A phenylalanine on a helix of the target, a DNA-binding protein, sat at the heart of the site, where framework and CDR3 residues of the starting nanobody converged on its ring.

Target sequence: MHSPCRSRAMVAVLNPLALTERLRVPDRTILSPSAMAGLLDLSQQELAELAGVHRNSLRVHPESPRVQDLLRNLSRLLVAMAQIQPDERQLVFHLKNTPIPAFEFATLLEVVKQGRTDDALTYLRTVAAGAAG

Starting nanobody: QVQLQESGGGLVQAGGSLRLSCAASGITISDYFIAWYRQTPGKQRERIAIILSPDKIKYVDSVKGRFTISRDDAKNTMYLQMNSLIPEDTAVYYCNLQGMGGVFGEFFWGRGTQVTVSS

Folding the sequences together gives this model.
Amino acid sequence: MHSPCRSRAMVAVLNPLALTERLRVPDRTILSPSAMAGLLDLSQQELAELAGVHRNSLRVHPESPRVQDLLRNLSRLLVAMAQIQPDERQLVFHLKNTPIPAFEFATLLEVVKQGRTDDALTYLRTVAAGAAG
Amino acid sequence: QVQLQESGGGLVQAGGSLRLSCAASGITISDYFIAWYRQTPGKQRERIAIILSPDKIKYVDSVKGRFTISRDDAKNTMYLQMNSLIPEDTAVYYCNLQGMGGVFGEFFWGRGTQVTVSS
Repeated sequence: MHSPCRSRAMVAVLNPLALTERLRVPDRTILSPSAMAGLLDLSQQELAELAGVHRNSLRVHPESPRVQDLLRNLSRLLVAMAQIQPDERQLVFHLKNTPIPAFEFATLLEVVKQGRTDDALTYLRTVAAGAAG
Repeated sequence: QVQLQESGGGLVQAGGSLRLSCAASGITISDYFIAWYRQTPGKQRERIAIILSPDKIKYVDSVKGRFTISRDDAKNTMYLQMNSLIPEDTAVYYCNLQGMGGVFGEFFWGRGTQVTVSS
């Protein structure tokens, strides 16, 4: 007898089509910094550093362009990564921890912090297409 | 199955040294990036050292010059030599193996060993 599911625990697949709603502040058109921090298992301080703002700005001005640009960039990155690794826990681990030789062994999160999200997206497209190589 | 077992943790006075070991079974560490992480209660696990290649070893600033990561492939074991310890180094330390397949790579965690640095 087996409580199902639970033994495998919910292998949470990151669903790109639902991601925006998962991250959106209810009844508003902005993305939630706290929802993103929860998804990525990041502290508020770490998320603020990625956005280049003080931690208080996440709380006081979540709608600011810097904060929202970061959240949109991370969302686009998550969507691209999910095409390769849909398991949410593995995806978040790789985002935060996997050194990538093409970026001098930076992680994708570090590449985003450097303001190079488009480079990270190009890399992921290449990896996704290059099952051949 | 794959198991990573840390040892060598414990209580040490500030200024002292510890050497952590992580023995791997069920897996050959030479095929992986090897790393050490640490975690204090209430904070996210932080990578503090990683060997990317024989010529490329990275440390976070807070441990540079004090900690040395190394490996002995013949013993299938990785190490962290921790010198000049300070109370801020108190944490659970984890060894980690990361596959070289990028976002496809496997990764494995040890169970962790407590290091406590008293002043």

All structures and outcomes here were computed, and none was tested experimentally. Numbering is sequential along each chain, rather than by an antibody scheme.

That phenylalanine was target F93. The nanobody's CDR3 also covered target H94 and nearby hydrophobic residues, while CDR1 and CDR2 met a loop carrying target P99 and F105. The starting design served as the first lead.

The first variant was F33->M/N96->V. Binder F33, in CDR1, lay against target P99 and F105, and N96, in CDR3, grazed target F93. The variant was predicted to match the current lead, which stayed. M33 kept both partners, suggesting that methionine could stand in for the ring, while V96 made no lasting contact.

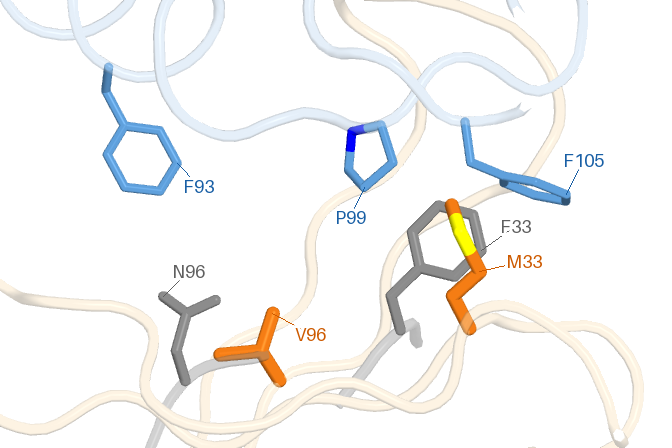
F33->M/N96->V near target F93, P99 and F105, with old side chains gray, new ones orange and target residues blue. Here and below, any dashes link polar atoms that lie close in one sampled model; a bond that most other predictions lack is treated as absent in the text.

K58->Y/Q98->V replaced a CDR2 lysine that brushed target E104 and a CDR3 glutamine resting on target F93. Computationally, it bound far less favorably than the current lead and was dropped. No reliable pose emerged, so the cause remained unclear.

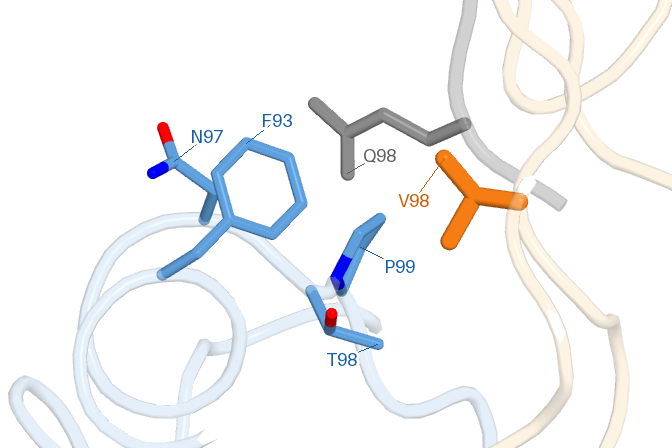
Q98->V near target F93, N97, T98 and P99.

K58->R/F107->Y changed the same lysine along with binder F107, a CDR3 ring lying across target Q90, F93 and H94. This variant was expected to bind better and became the current lead. R58 hydrogen-bonded to the backbone of target E104 and F105, as suits arginine's long reach, and Y107 retained the ring's contacts. Either could have supplied the gain.

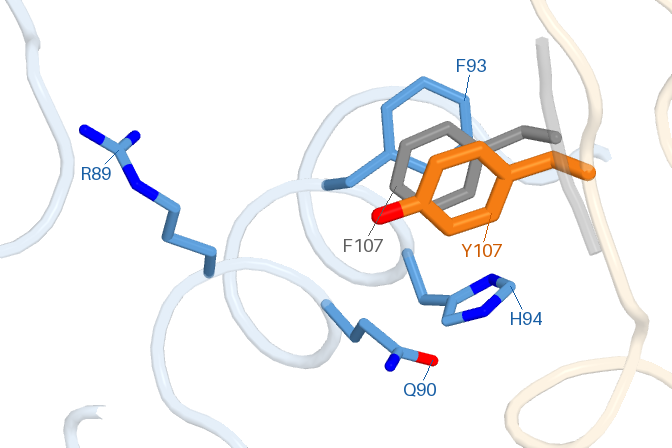
F107->Y near target R89, Q90, F93 and H94.

I50->D/Y107->E put acids in place of binder I50, a CDR2 residue just touching target P99, and the tyrosine over target Q90, F93 and H94. For predicted binding, the pair was very harmful and was discarded. The pose became uncertain, perhaps because carboxylates are costly to bury against nonpolar surfaces.

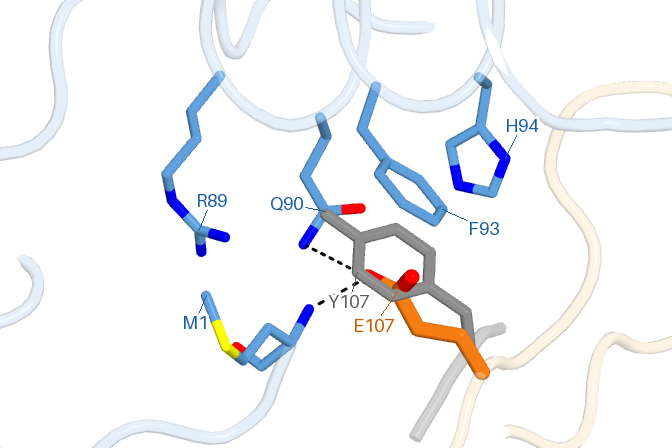
Y107->E near target R89, Q90, F93 and H94.

I50->D was then tried alone, at the edge of target P99. The computed verdict was unfavorable, and the lead stood. D50 found no stable partner, and binder R58 lost its bond to target E104. This milder setback implied that E107 had added damage of its own.

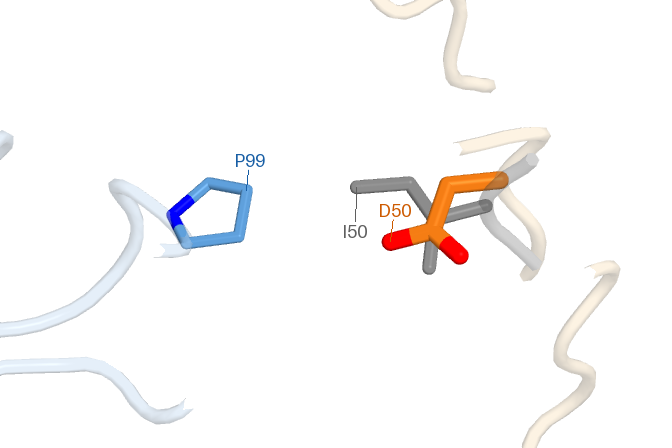
I50->D near target P99.

F33->Y added a hydroxyl to the binder ring on target P99 and F105. It was predicted to outperform the current lead and was carried forward. Y33 touched the same residues, so the contacts did not explain the gain, although aromatic rings generally stack well on proline.

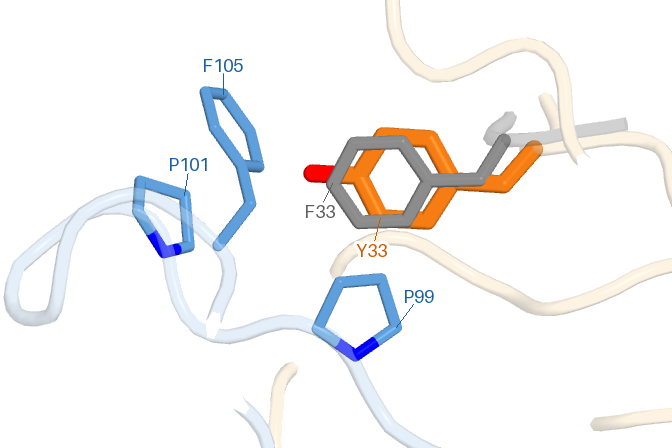
F33->Y near target P99, P101 and F105.

L52->F/Y107->L altered a CDR2 leucine against target P99 and F105 and the tyrosine spanning target Q90, F93 and H94. In the model it bound much less well, and the lead was kept. F52 held its partners, but L107 missed Q90. Hydrogen bonds from binder Y37 to target N97 and binder R58 to target E104 also vanished, suggesting a poorer overall fit.

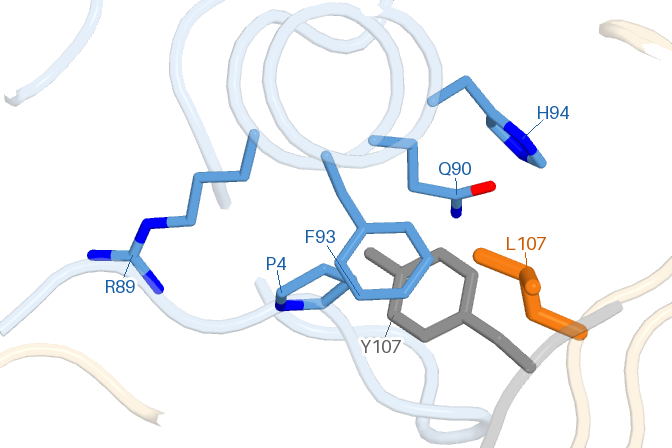
Y107->L near target R89, Q90, F93 and H94.

Q98->L/G102->Y changed the CDR3 glutamine on target F93 and a glycine that only skimmed target H94, T98 and Y123. The prediction was better binding, and this became the current lead. L98 contacted target F93 and T98, Y102 reached target V127, and binder V103 and F104 gained target V127 and L124, respectively. Broader hydrophobic burial probably helped, though neither substitution was isolated.

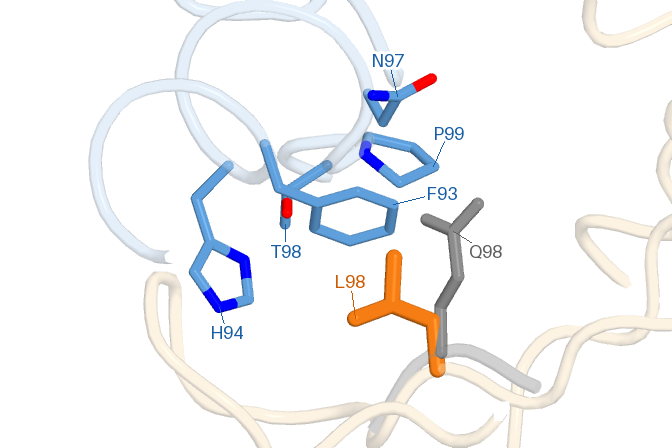
Q98->L near target F93, H94, N97, T98 and P99.

Y33->H/L52->V shrank both binder side chains that shared target P99 and F105. The combination was strongly detrimental to modelled binding and was not kept. V52 still touched both, but H33 lost F105, plausibly because its smaller, more polar ring covered less of the loop.

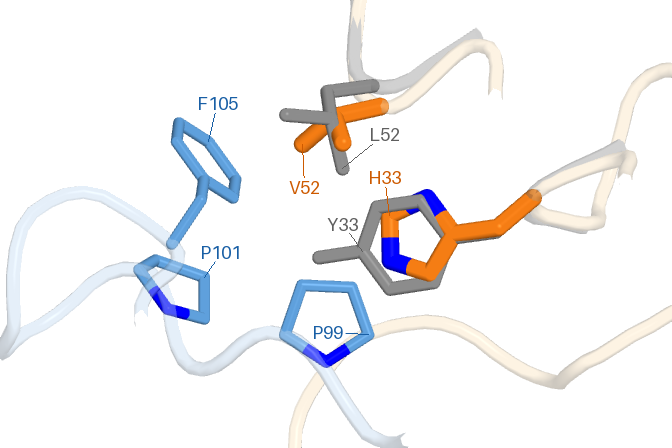
Y33->H/L52->V near target P99, P101 and F105.

R58->K restored lysine where binder R58 bonded to the backbone of target E104 and F105. The computed effect was negligible, and the lead kept arginine. K58 only grazed those residues, so the bonds appeared dispensable, and Y107 became the likelier source of the earlier K58->R/F107->Y gain.

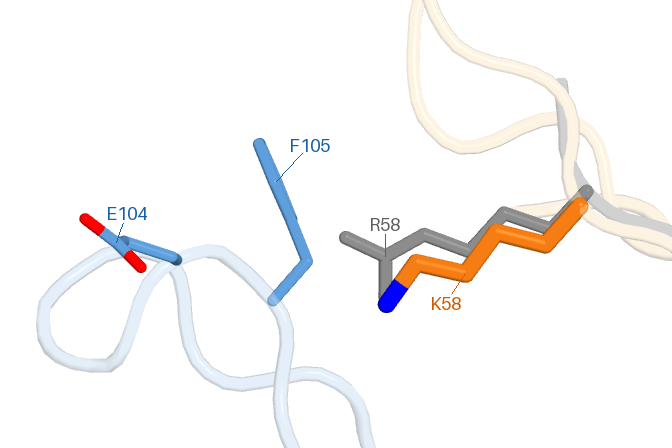
R58->K near target E104 and F105.

L52->F/Y107->M revisited the binder leucine on target P99 and F105 and the tyrosine on target Q90, F93 and H94. The current lead was predicted to remain by far the better binder. The pose shifted, M107 missed Q90, and binder L98 left F93. A new salt bridge from binder R58 to target E110 apparently could not compensate.

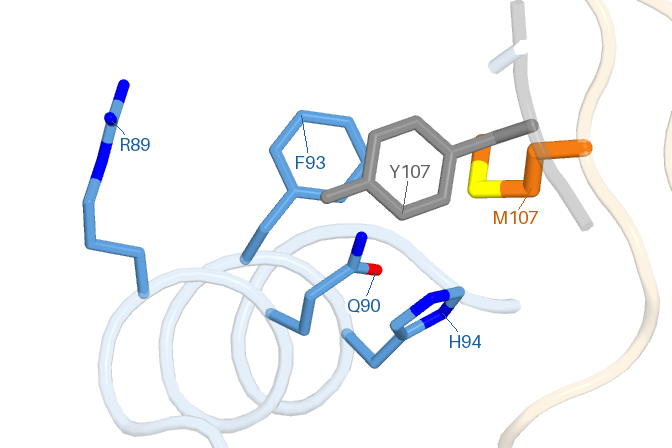
Y107->M near target R89, Q90, F93 and H94.

Y102->W/V103->F enlarged two CDR3 residues. Binder Y102 touched target V127, while V103 nestled against target I100, Y123 and V127, its backbone bonded to target H94. Computationally, the variant compared unfavorably and was set aside. W102 moved to target A131 and F103 added partners including target M81 and L108, but both left V127, and binder F104 lost target L124. The added bulk may have displaced the loop.

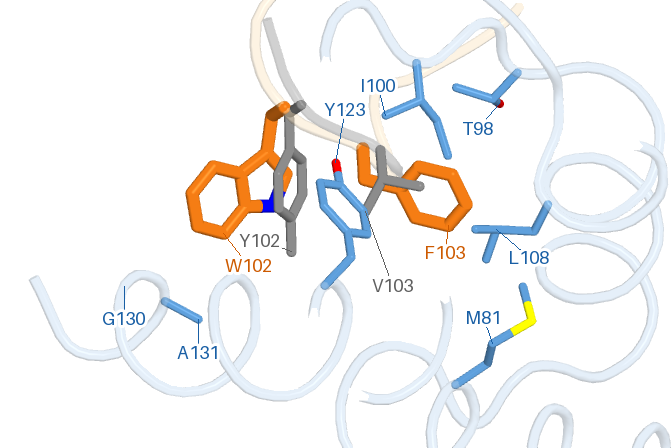
Y102->W/V103->F near target M81, I100, L108, Y123 and A131.

L52->G/G105->T removed the binder side chain on target P99 and F105 and added one to a CDR3 glycine whose backbone bonded to target H94. Much weaker binding was expected, and the lead stood. The nanobody shifted, G52 lost contact, and T105 merely brushed target H94 and T98. Either a cavity at 52 or crowding at 105 could have been responsible.

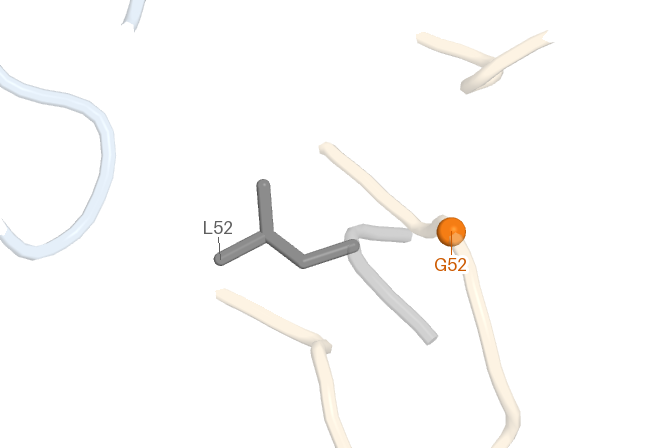
L52->G, with the old binder overlaid on the new pose and no target residue close enough to draw.

R58->K/Y107->H changed the arginine bonded to target E104 and F105 and the tyrosine covering target Q90, F93 and H94. It harmed predicted binding and was dropped. K58 made only glancing contacts, and H107 hydrogen-bonded to Q90 and kept F93 but lost H94. Since lysine alone had been neutral, the smaller ring was the likely cause.

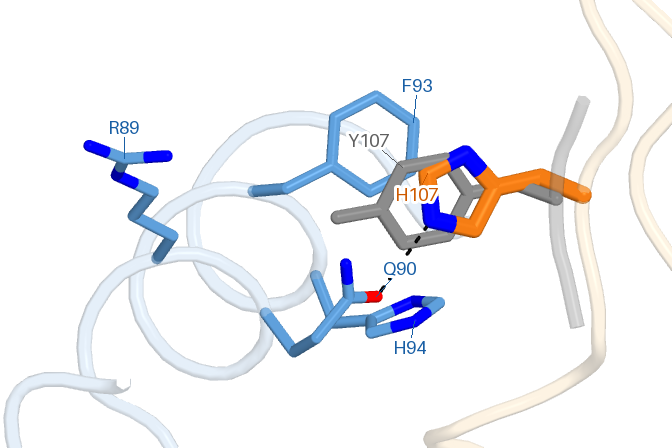
Y107->H near target R89, Q90, F93 and H94.

Y33->L/L98->V replaced the binder ring on target P99 and F105 and the leucine on target F93 and T98. The modelled result was highly unfavorable, leaving the lead in place. L33 lost F105 and V98 lost T98, suggesting that both lacked the reach.

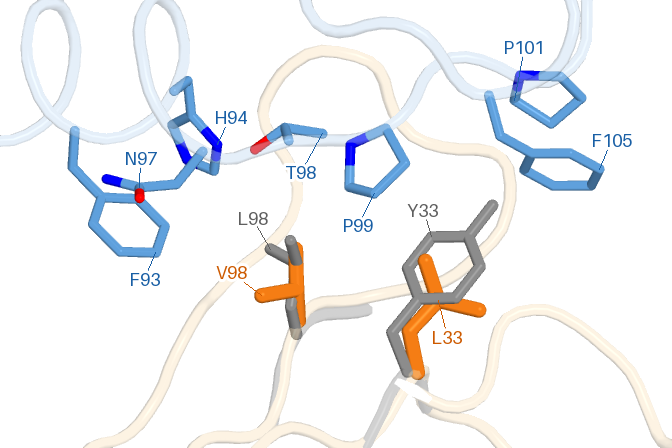
Y33->L/L98->V near target F93, T98, P99 and F105.

V103->A/G105->R trimmed the binder valine against target I100, Y123 and V127 and enlarged the glycine beside target H94. The current lead was predicted to bind far better and stayed. A103 just reached target I84, R105 skimmed target Q90 and H94, and neither kept its backbone bond to H94. CDR3 had probably been unseated.

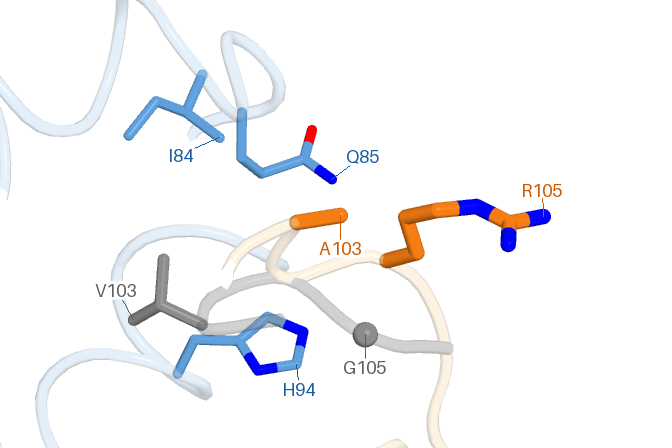
V103->A/G105->R near target I84, Q85 and H94, with the old binder overlaid on the new pose.

Y33->F/L52->F placed phenylalanine at both binder positions facing target P99 and F105. It bound less favorably in the calculation and was not adopted. Both rings kept those partners, but binder R58 traded its backbone bonds for a salt bridge to target E110. Undoing F33->Y likely cost something. Because the other F52 variants had fared still worse, their losses probably owed much to removing Y107.

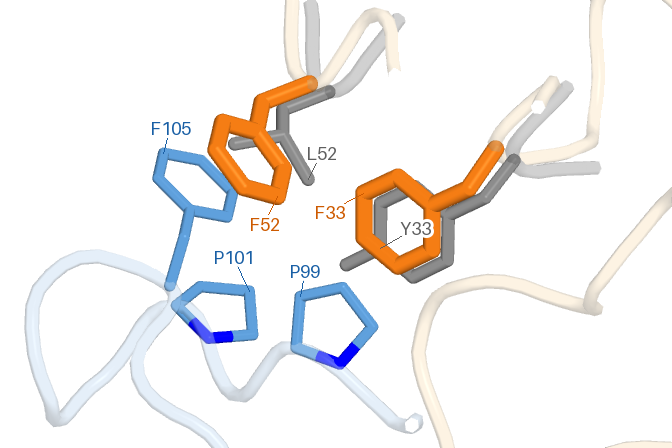
Y33->F/L52->F near target P99, P101 and F105.

The best design overall carried F33->Y/K58->R/Q98->L/G102->Y/F107->Y. It had a confidently modelled interface and was predicted to bind far better than the starting nanobody.

Final nanobody: QVQLQESGGGLVQAGGSLRLSCAASGITISDYYIAWYRQTPGKQRERIAIILSPDKIRYVDSVKGRFTISRDDAKNTMYLQMNSLIPEDTAVYYCNLLGMGYVFGEYFWGRGTQVTVSS

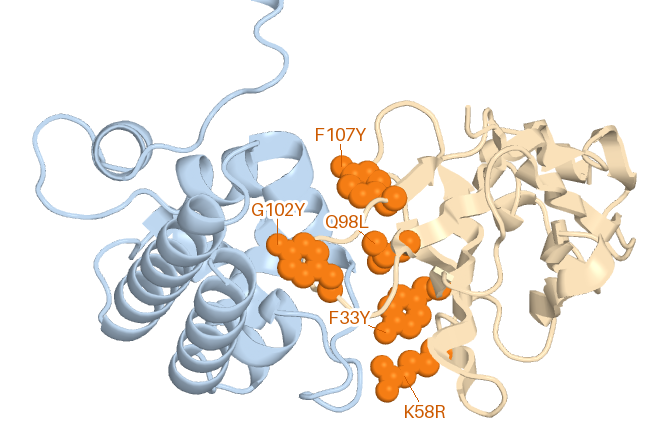
The final complex, with the target pale blue, the binder pale orange and side chains that differ from the start as orange spheres.

For this target, the predictions favored tyrosine at binder 107 across target Q90, F93 and H94, and tyrosine at binder 33 beside L52 on target P99 and F105. In CDR3, they favored leucine at 98 against target F93 and T98 together with tyrosine at 102 on target V127, plus a compact valine at 103 and glycine at 105, both backbone-bonded to target H94. Binder 58 accepted arginine or lysine. Binder F104 on the hydrophobic helical patch, W109 on target F93 and Y37 on target N97 also supported the interface but were never varied.

The predictions disfavored aspartate at binder 50 and, on the evidence of paired substitutions, smaller or nonaromatic residues at 107, histidine or leucine at 33, resizing 52 or 103, valine at 98 and side chains at 105. Extra bulk or new polar bonds did not by themselves make a better predicted binder.